Mutating a minibinder against a Streptomyces subtilase-type protease inhibitor

The target was the subtilase-type protease inhibitor from Streptomyces.

Target sequence: MPTPSRVLSAAVMAAGILATTHPADAATTRVSEVHAPTALVLSVGSGEHAATATVRRAVTLTCGPKPTGTHPAPRAACAELSAVEGRFAALVDESPGVQCTMEWDPVVVSVSGVREGRHVAWSATFDNPCWKNATLADSVLLTF

Starting binder: DEILDELKERLKELFGDDFEEVIKGAKNPPTLFVRFAKFLVEKYGGDPDEIVAFIELFEEVQA

Folding the sequences together gives this model.
């Protein structure tokens, strides 16, 4: 097995073929050099498990030095993430005040990336789209 | 679809058979990118800076 750094660097280079041949400028964020990075991929998929679901929608979110990404509301999403200190379960409303069917049409929401320089992995599976929407309705971060 | 197959082939060449199981059955580029991000974070334990670089690349592809 190659070392982790070589494998990861090679993966970034291979994925660059899809983004055309534009050089990925290394963003030199010297202003926040000591600030550990926060960058996430968030997705909604069809399926029971995050590992095997078909992704229906995915967004990126980067929270420093300024909020950016394909998330529809990066500033609010980053503020929410900071407020809960990365505890995604705190954004789940276990008792939403809406009526949903008990139809099994599973939806999985997942988060992967780094937060303050540490790996992030979280997912939650909902019985159907109604329950996913109701359960996450108050979260800007997890609604996209 | 041609882009998806080429990406899978290149990633398999770089990471070997362990990666093939992760990407098996990925039907669209977003699914492949998300599964690869999960692989880097959960199984491979990648350098945070390299994970950020991959996420920035994913952002560019979506644009």
């Amino acid at each position: 097995m190659p070392t982790p750094s070589r494998v990861l660097s090679a993966a970034v280079m291979a994925a660059g073929i899809l983004a055309t041949t534009h050089p990925a400028d290394a963003a030199t964020t010297r202003v926040s050099e000591v600030h550990a990075p926060t960058a996430l991929v968030l997705s909604v998929g069809s399926g029971e498990h995050a590992a095997t679901a078909t992704v229906r929608r995915a967004v990126t979110l980067t929270c420093g030095p300024k909020p950016t990404g394909t998330h529809p509301a990066p500033r609010a999403a980053c503020a929410e993430l900071s407020a809960v200190e990365g505890r995604f379960a705190a954004l789940v409303d276990e008792s939403p005040g809406v009526q949903c069917t008990m139809e099994w049409d599973p939806v999985v929401v997942s988060v992967s990336g780094v937060r303050e320089g540490r790996h992030v992995a979280w997912s939650a599976t909902f019985d159907n789209p109604c329950w996913k929407n109701a359960t996450l309705a108050d979260s800007v971060l997890l609604t996209f | 679809d041609e882009i998806l197959d080429e990406l899978k082939e290149r990633l398999k060449e770089l990471f070997g058979d362990d990666f093939e199981e992760v990407i098996k059955g990925a039907k669209n580029p977003p699914t492949l990118f998300v599964r690869f991000a999960k692989f880097l974070v959960e199984k491979y334990g990648g350098d945070p800076d390299e994970i950020v670089a991959f996420i920035e690349l994913f952002e560019e592809v979506q644009a």

Every structure and outcome here came from computation, and no affinity was measured.

Variant 1. The R35E binder was predicted to engage the target less strongly than the starting design, which remained the current lead. R35, on the binder's third helix, had lain against target T52 and hydrogen-bonded to the backbone of A51 and T52. Glutamate only grazed target A50 and A51. The binder also shifted, with its P30 and T31 losing hold of target V55, although its K38 gained a hydrogen bond to the target's A50 backbone. Arginine can donate hydrogen bonds to backbone carbonyls and glutamate cannot, which probably contributed to the loss.

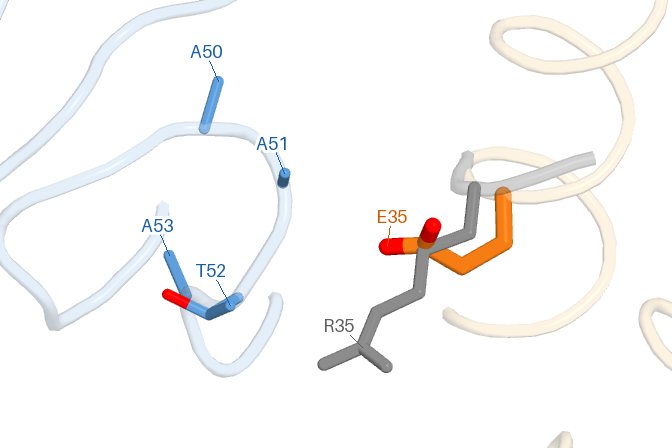
R35E beside target A50, A51, T52 and A53, with the old side chain in gray, the new one in orange and target residues in blue. The close-ups each come from a single predicted structure, whose polar contacts are dashed; only those that persist from model to model count as bonds in the text.

Variant 2. E6D with E59L gave weaker computed binding, and the pair was dropped. Position 6, on the first helix, had no steady target contact with either side chain. E59, on the fourth helix, had rested against target T60 and G69, whereas leucine just brushed T60 and T70. That made position 59 the likelier cause, though the mutations were not tested separately.

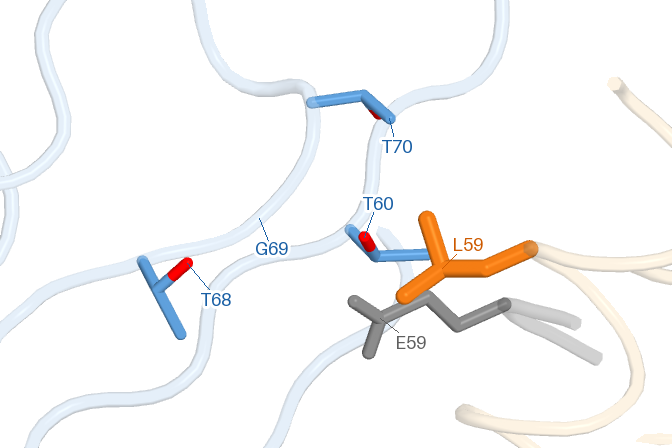
E59L with target T60, T68, G69 and T70.

Variant 3. Predicted binding after D47Y was far weaker, so aspartate stayed. D47 sat in the loop between the third and fourth helices and had no steady contact with the target. The tyrosine variant could not be placed on the target with confidence, so contacts offered no explanation. One possibility was that aspartate, which often caps the start of a helix, helped shape this turn.

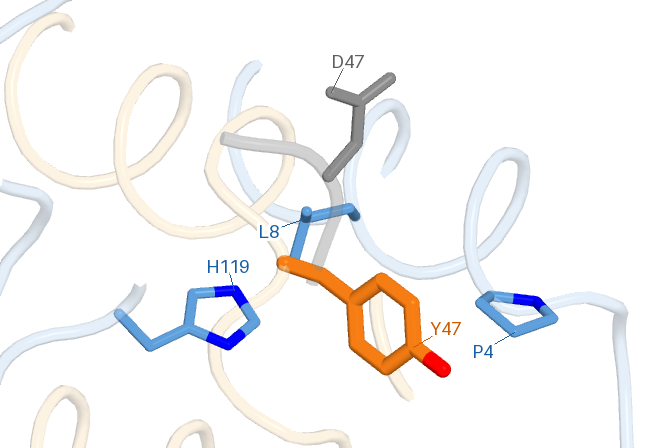
D47Y laid onto the earlier design's pose, with target P4, L8 and H119.

Variant 4. According to the prediction, E59M made the binder worse at holding the target, and it was not kept. Methionine touched target T60 and G69 just as glutamate had, while binder V41 lost its contact with target S112. Both hydrophobic replacements at position 59 had now appeared in weaker variants, suggesting that a polar side chain suited this spot beside the target's threonines.

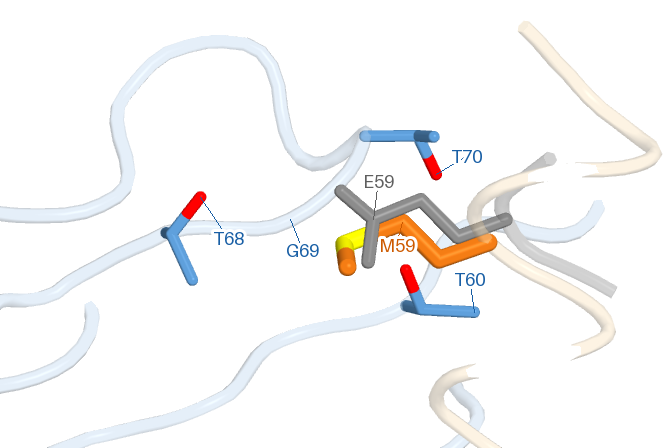
E59M with target T60, T68, G69 and T70.

Variant 5. The binder carrying A53I and F58W engaged the target less strongly in the model than the current lead, and was set aside. Both positions were on the fourth helix. Binder A53 had touched target V12, but isoleucine found no steady partner. F58 had nestled against target V41, A58 and T60, whereas tryptophan barely reached T60, and the binder moved on the target. Extra bulk may have spoiled the fit, though neither mutation could be blamed individually.

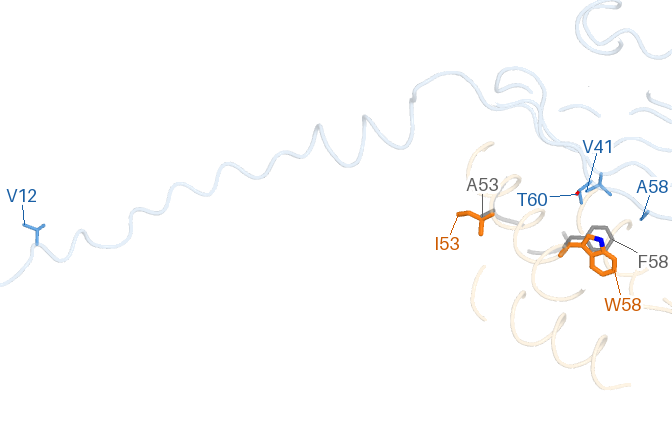
A53I and F58W with target V12, V41, A58 and T60.

Variant 6. For K38I the calculation gave tighter binding, and this variant became the current lead. Lysine, on the third helix, had contacted target A50, and isoleucine covered both A50 and A51. Binder R35 also settled against target A51, while R10 and L14 on the first helix picked up target A11 and V7, respectively. A branched hydrocarbon was plausibly a better partner for the alanine methyl groups of this target loop than a flexible, charged lysine.

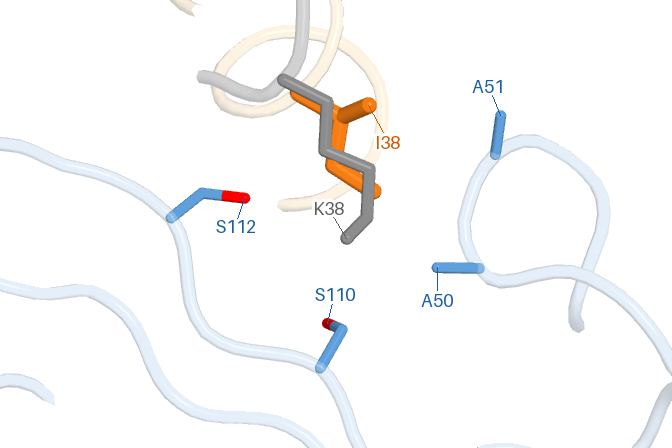
K38I with target A50, A51, S110 and S112.

Variant 7. Modelled binding was stronger after P48Y and V52M, and both joined K38I in the current lead. P48, near the start of the fourth helix, had touched target V114 and G117, whereas tyrosine lay across P37, T38 and A39. Binder position 52 traded target P37 for A39. The binder repositioned, bringing its A37 onto target V41 and giving up the contacts of its R10, L14 and Y44 with the target's N-terminal stretch. An aromatic ring and a flexible methionine probably covered the small side chains around target A39 well, but the credit belonged to the pair.

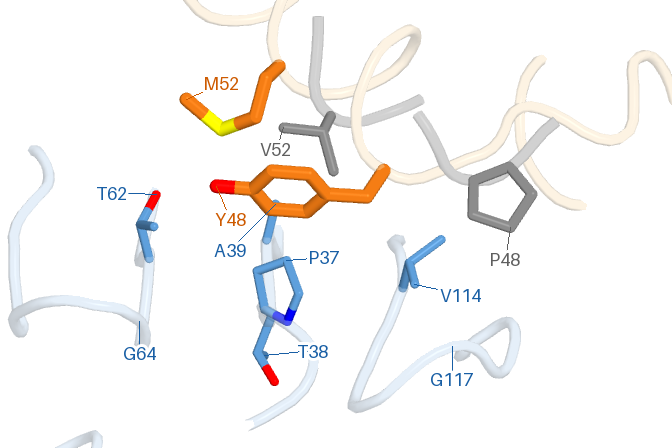
P48Y and V52M with target P37, T38, A39, T62, G64, V114 and G117.

Variant 8. V41L was predicted to make the binder much worse at holding the target, so valine was retained. At this third-helix position, both side chains contacted target S112, G113 and H119. Elsewhere, binder Y48 exchanged target T38 for V114, and binder F58 gained target A58. These modest changes did not explain so large a drop. Since glycine has no side chain, the binder met the target's strand closely here, and the longer leucine may have lacked room.

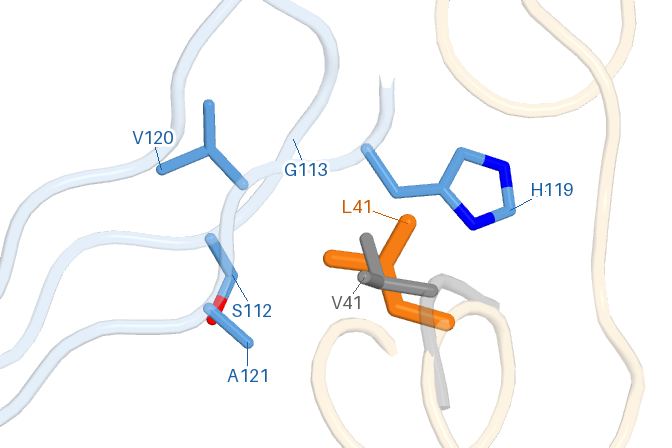
V41L with target S112, G113, H119, V120 and A121.

Variant 9. The F33V binder was expected to engage the target about as strongly as the current lead, and did not replace it. F33, on the third helix, had rested on target V41, A58 and T60, while valine only skimmed V41. Binder F58 gained a contact with target A58, so another aromatic ring may have partly made up for the missing one.

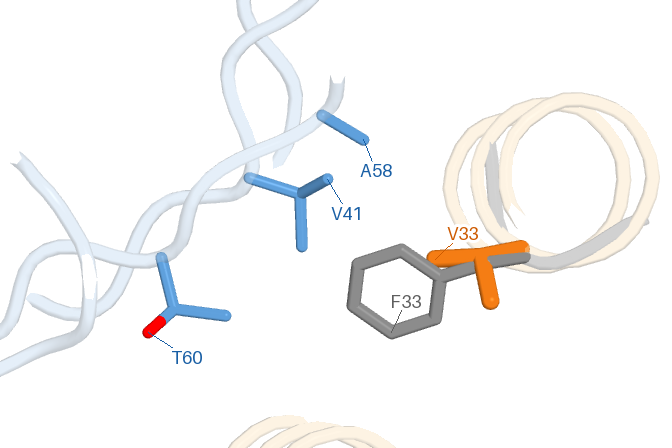
F33V with target V41, A58 and T60.

Variant 10. The computed result for R35K was weaker binding, so arginine stayed. In the current lead, R35 hydrogen-bonded to the backbone of target A51, T52 and A53 and lay against A51 and T52. Lysine made only a glancing contact with A51. Positive charge alone was evidently not enough, and the reach and multiple donors of arginine's guanidinium group probably mattered.

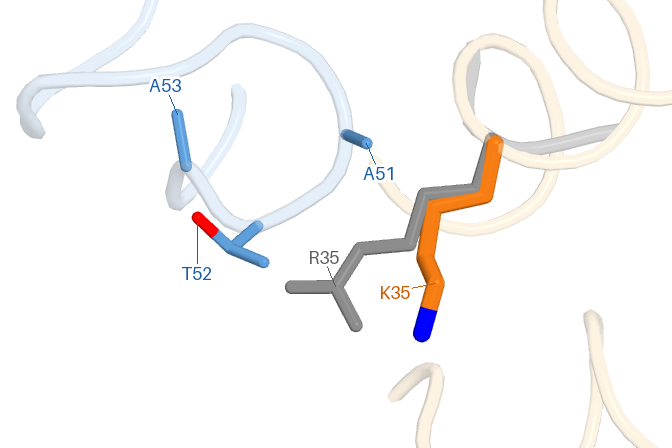
R35K with target A51, T52 and A53.

Variant 11. After I51A, predicted binding was far weaker, and the mutation was discarded. I51, on the fourth helix, had sat against target G113 and V114. With alanine, the model found no reliable arrangement of the complex. Cutting the side chain back to a methyl group may have left a gap at the interface or loosened the binder's own helix packing.

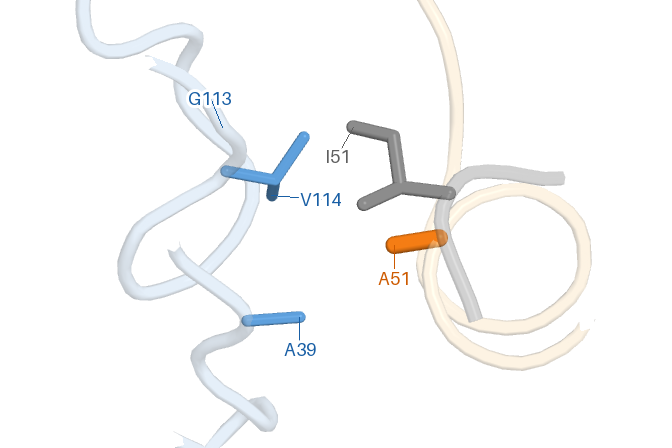
I51A laid onto the earlier design's pose, with target A39, G113 and V114.

Variant 12. In the prediction, R35V with E42R left the binder much worse at holding the target, and neither was kept. Valine still touched target A51, but its side chain could make none of arginine's hydrogen bonds to that loop. Position 42, farther along the third helix, contacted target A121 as either glutamate or arginine. Losing R35 had hurt in the earlier variants too, but the charge reversal at 42 could have added to the damage.

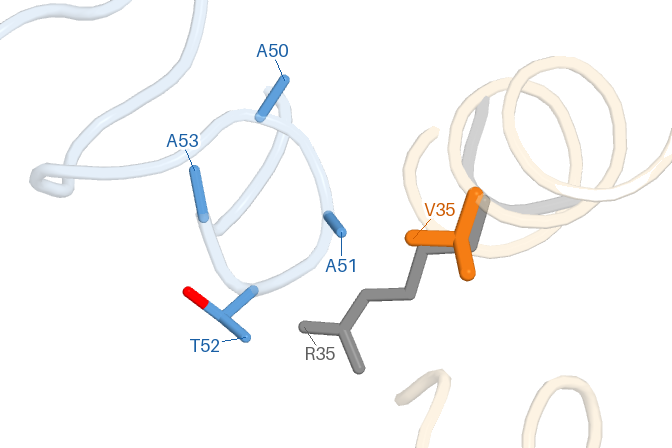
R35V with target A50, A51, T52 and A53.

Variant 13. The R35K and A37V binder was computed to engage the target less strongly than the current lead, which stayed in place. This time lysine did hydrogen-bond to the backbone of target A51, but it missed T52 and A53. At position 37 on the third helix, valine kept alanine's contact with target V41 and added S112. R35K alone had also been weaker, so the added contact brought no rescue.

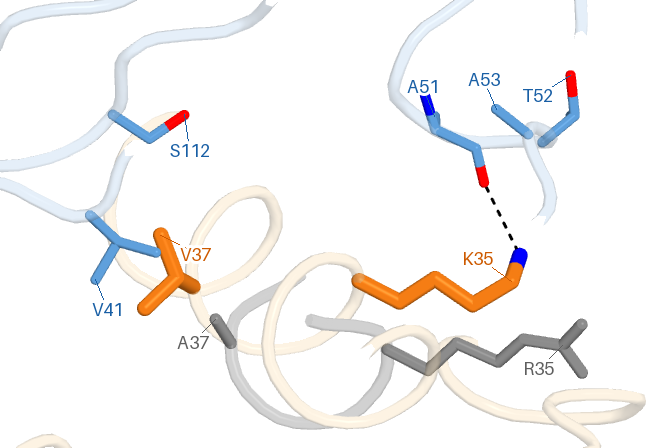
R35K and A37V with target V41, A51, T52, A53 and S112.

Variant 14. For I51V, computed binding was essentially unaltered, and the current lead kept its isoleucine. Valine contacted target A39 in place of G113 and V114. Taken with I51A, this suggested that the position needed some branched hydrophobic bulk more than it needed those particular target partners.

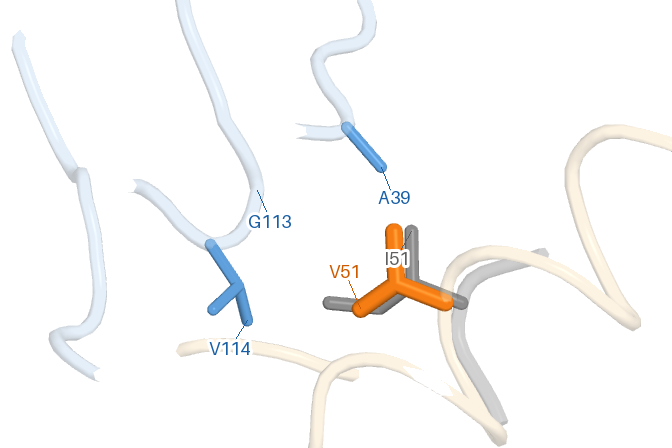
I51V with target A39, G113 and V114.

Variant 15. Binding after T31D and A37V was far weaker in the model, and the pair was not adopted. T31, early in the third helix, had both leaned on target V55 and hydrogen-bonded to its backbone, and aspartate kept only the hydrogen bond. Valine at binder position 37 again touched target V41 and S112. These contacts did not account for the size of the loss or show which mutation caused it.

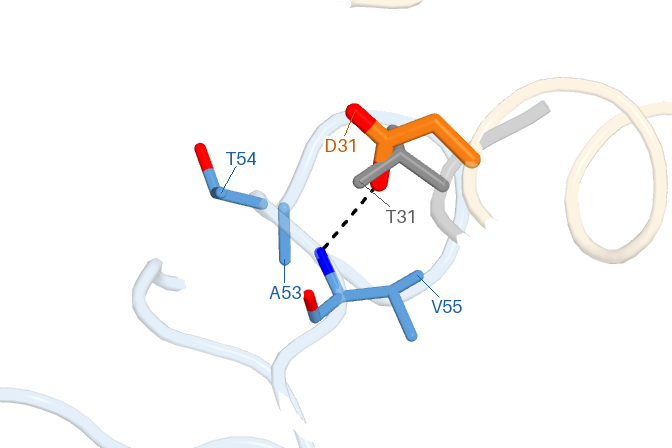
T31D with target A53, T54 and V55.

Variant 16. According to the prediction, T31D alone made the binder better at holding the target, and it became the current lead. Aspartate again kept the hydrogen bond to the backbone of target V55 without threonine's packing, and binder R35 lost its hydrogen bond to target T52. The contacts did not explain the gain, though a carboxylate may have been a better acceptor for a backbone NH. The comparison with variant 15 showed that A37V was harmful alongside D31, perhaps because valine crowded the target's strands.

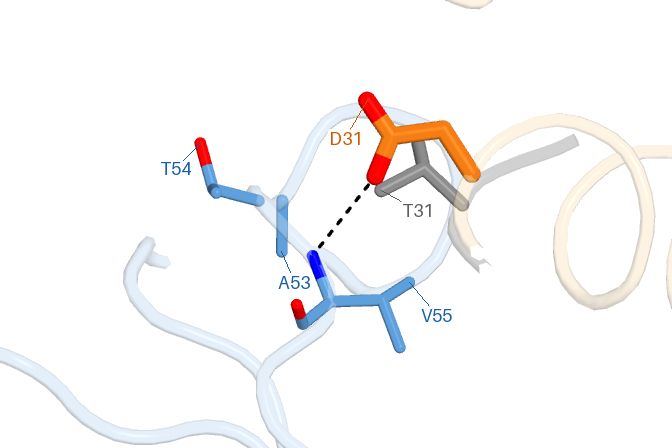
T31D with target A53, T54 and V55.

The best design overall was variant 16, carrying T31D, K38I, P48Y and V52M. It was predicted to bind far better than the starting design, with a confidently modelled interface.

Final binder: DEILDELKERLKELFGDDFEEVIKGAKNPPDLFVRFAIFLVEKYGGDYDEIMAFIELFEEVQA

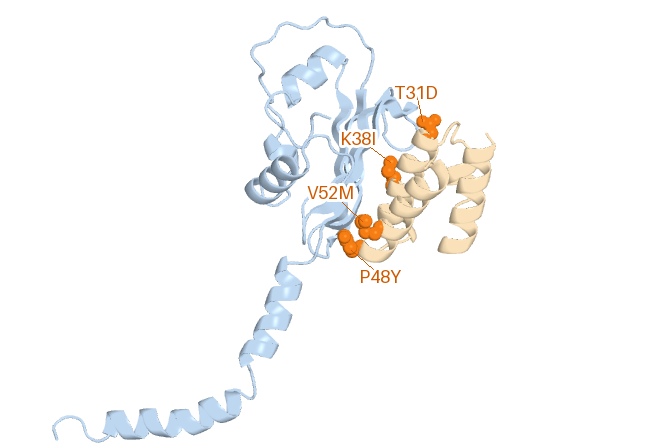
The whole final complex, with the target in pale blue, the binder in pale orange and the side chains that differ from the start as orange spheres.

For this target, the predictions favored closely fitted, mostly nonpolar side chains on the binder's third and fourth helices, supported by hydrogen bonds to the target's backbone. Aspartate at 31 was preferred for the backbone of target V55, arginine at 35 for the loop around target A51, and isoleucine at 38 for target A50 and A51. Tyrosine at 48 and methionine at 52 were favored as a pair around target A39. Binder P30, V34, E42, G46 and I55 also contributed contacts, but were never mutated individually.

Compact residues did best against the target's strands, with alanine at 37 facing target V41 and valine at 41 facing target S112, G113 and H119. Position 51 accepted isoleucine or valine, and position 33 tolerated valine in place of phenylalanine. The predictions argued against enlarging 37 or 41, replacing R35 even with lysine, shrinking 51 to alanine, putting tyrosine at 47, making 59 hydrophobic, or enlarging 53 and 58 together.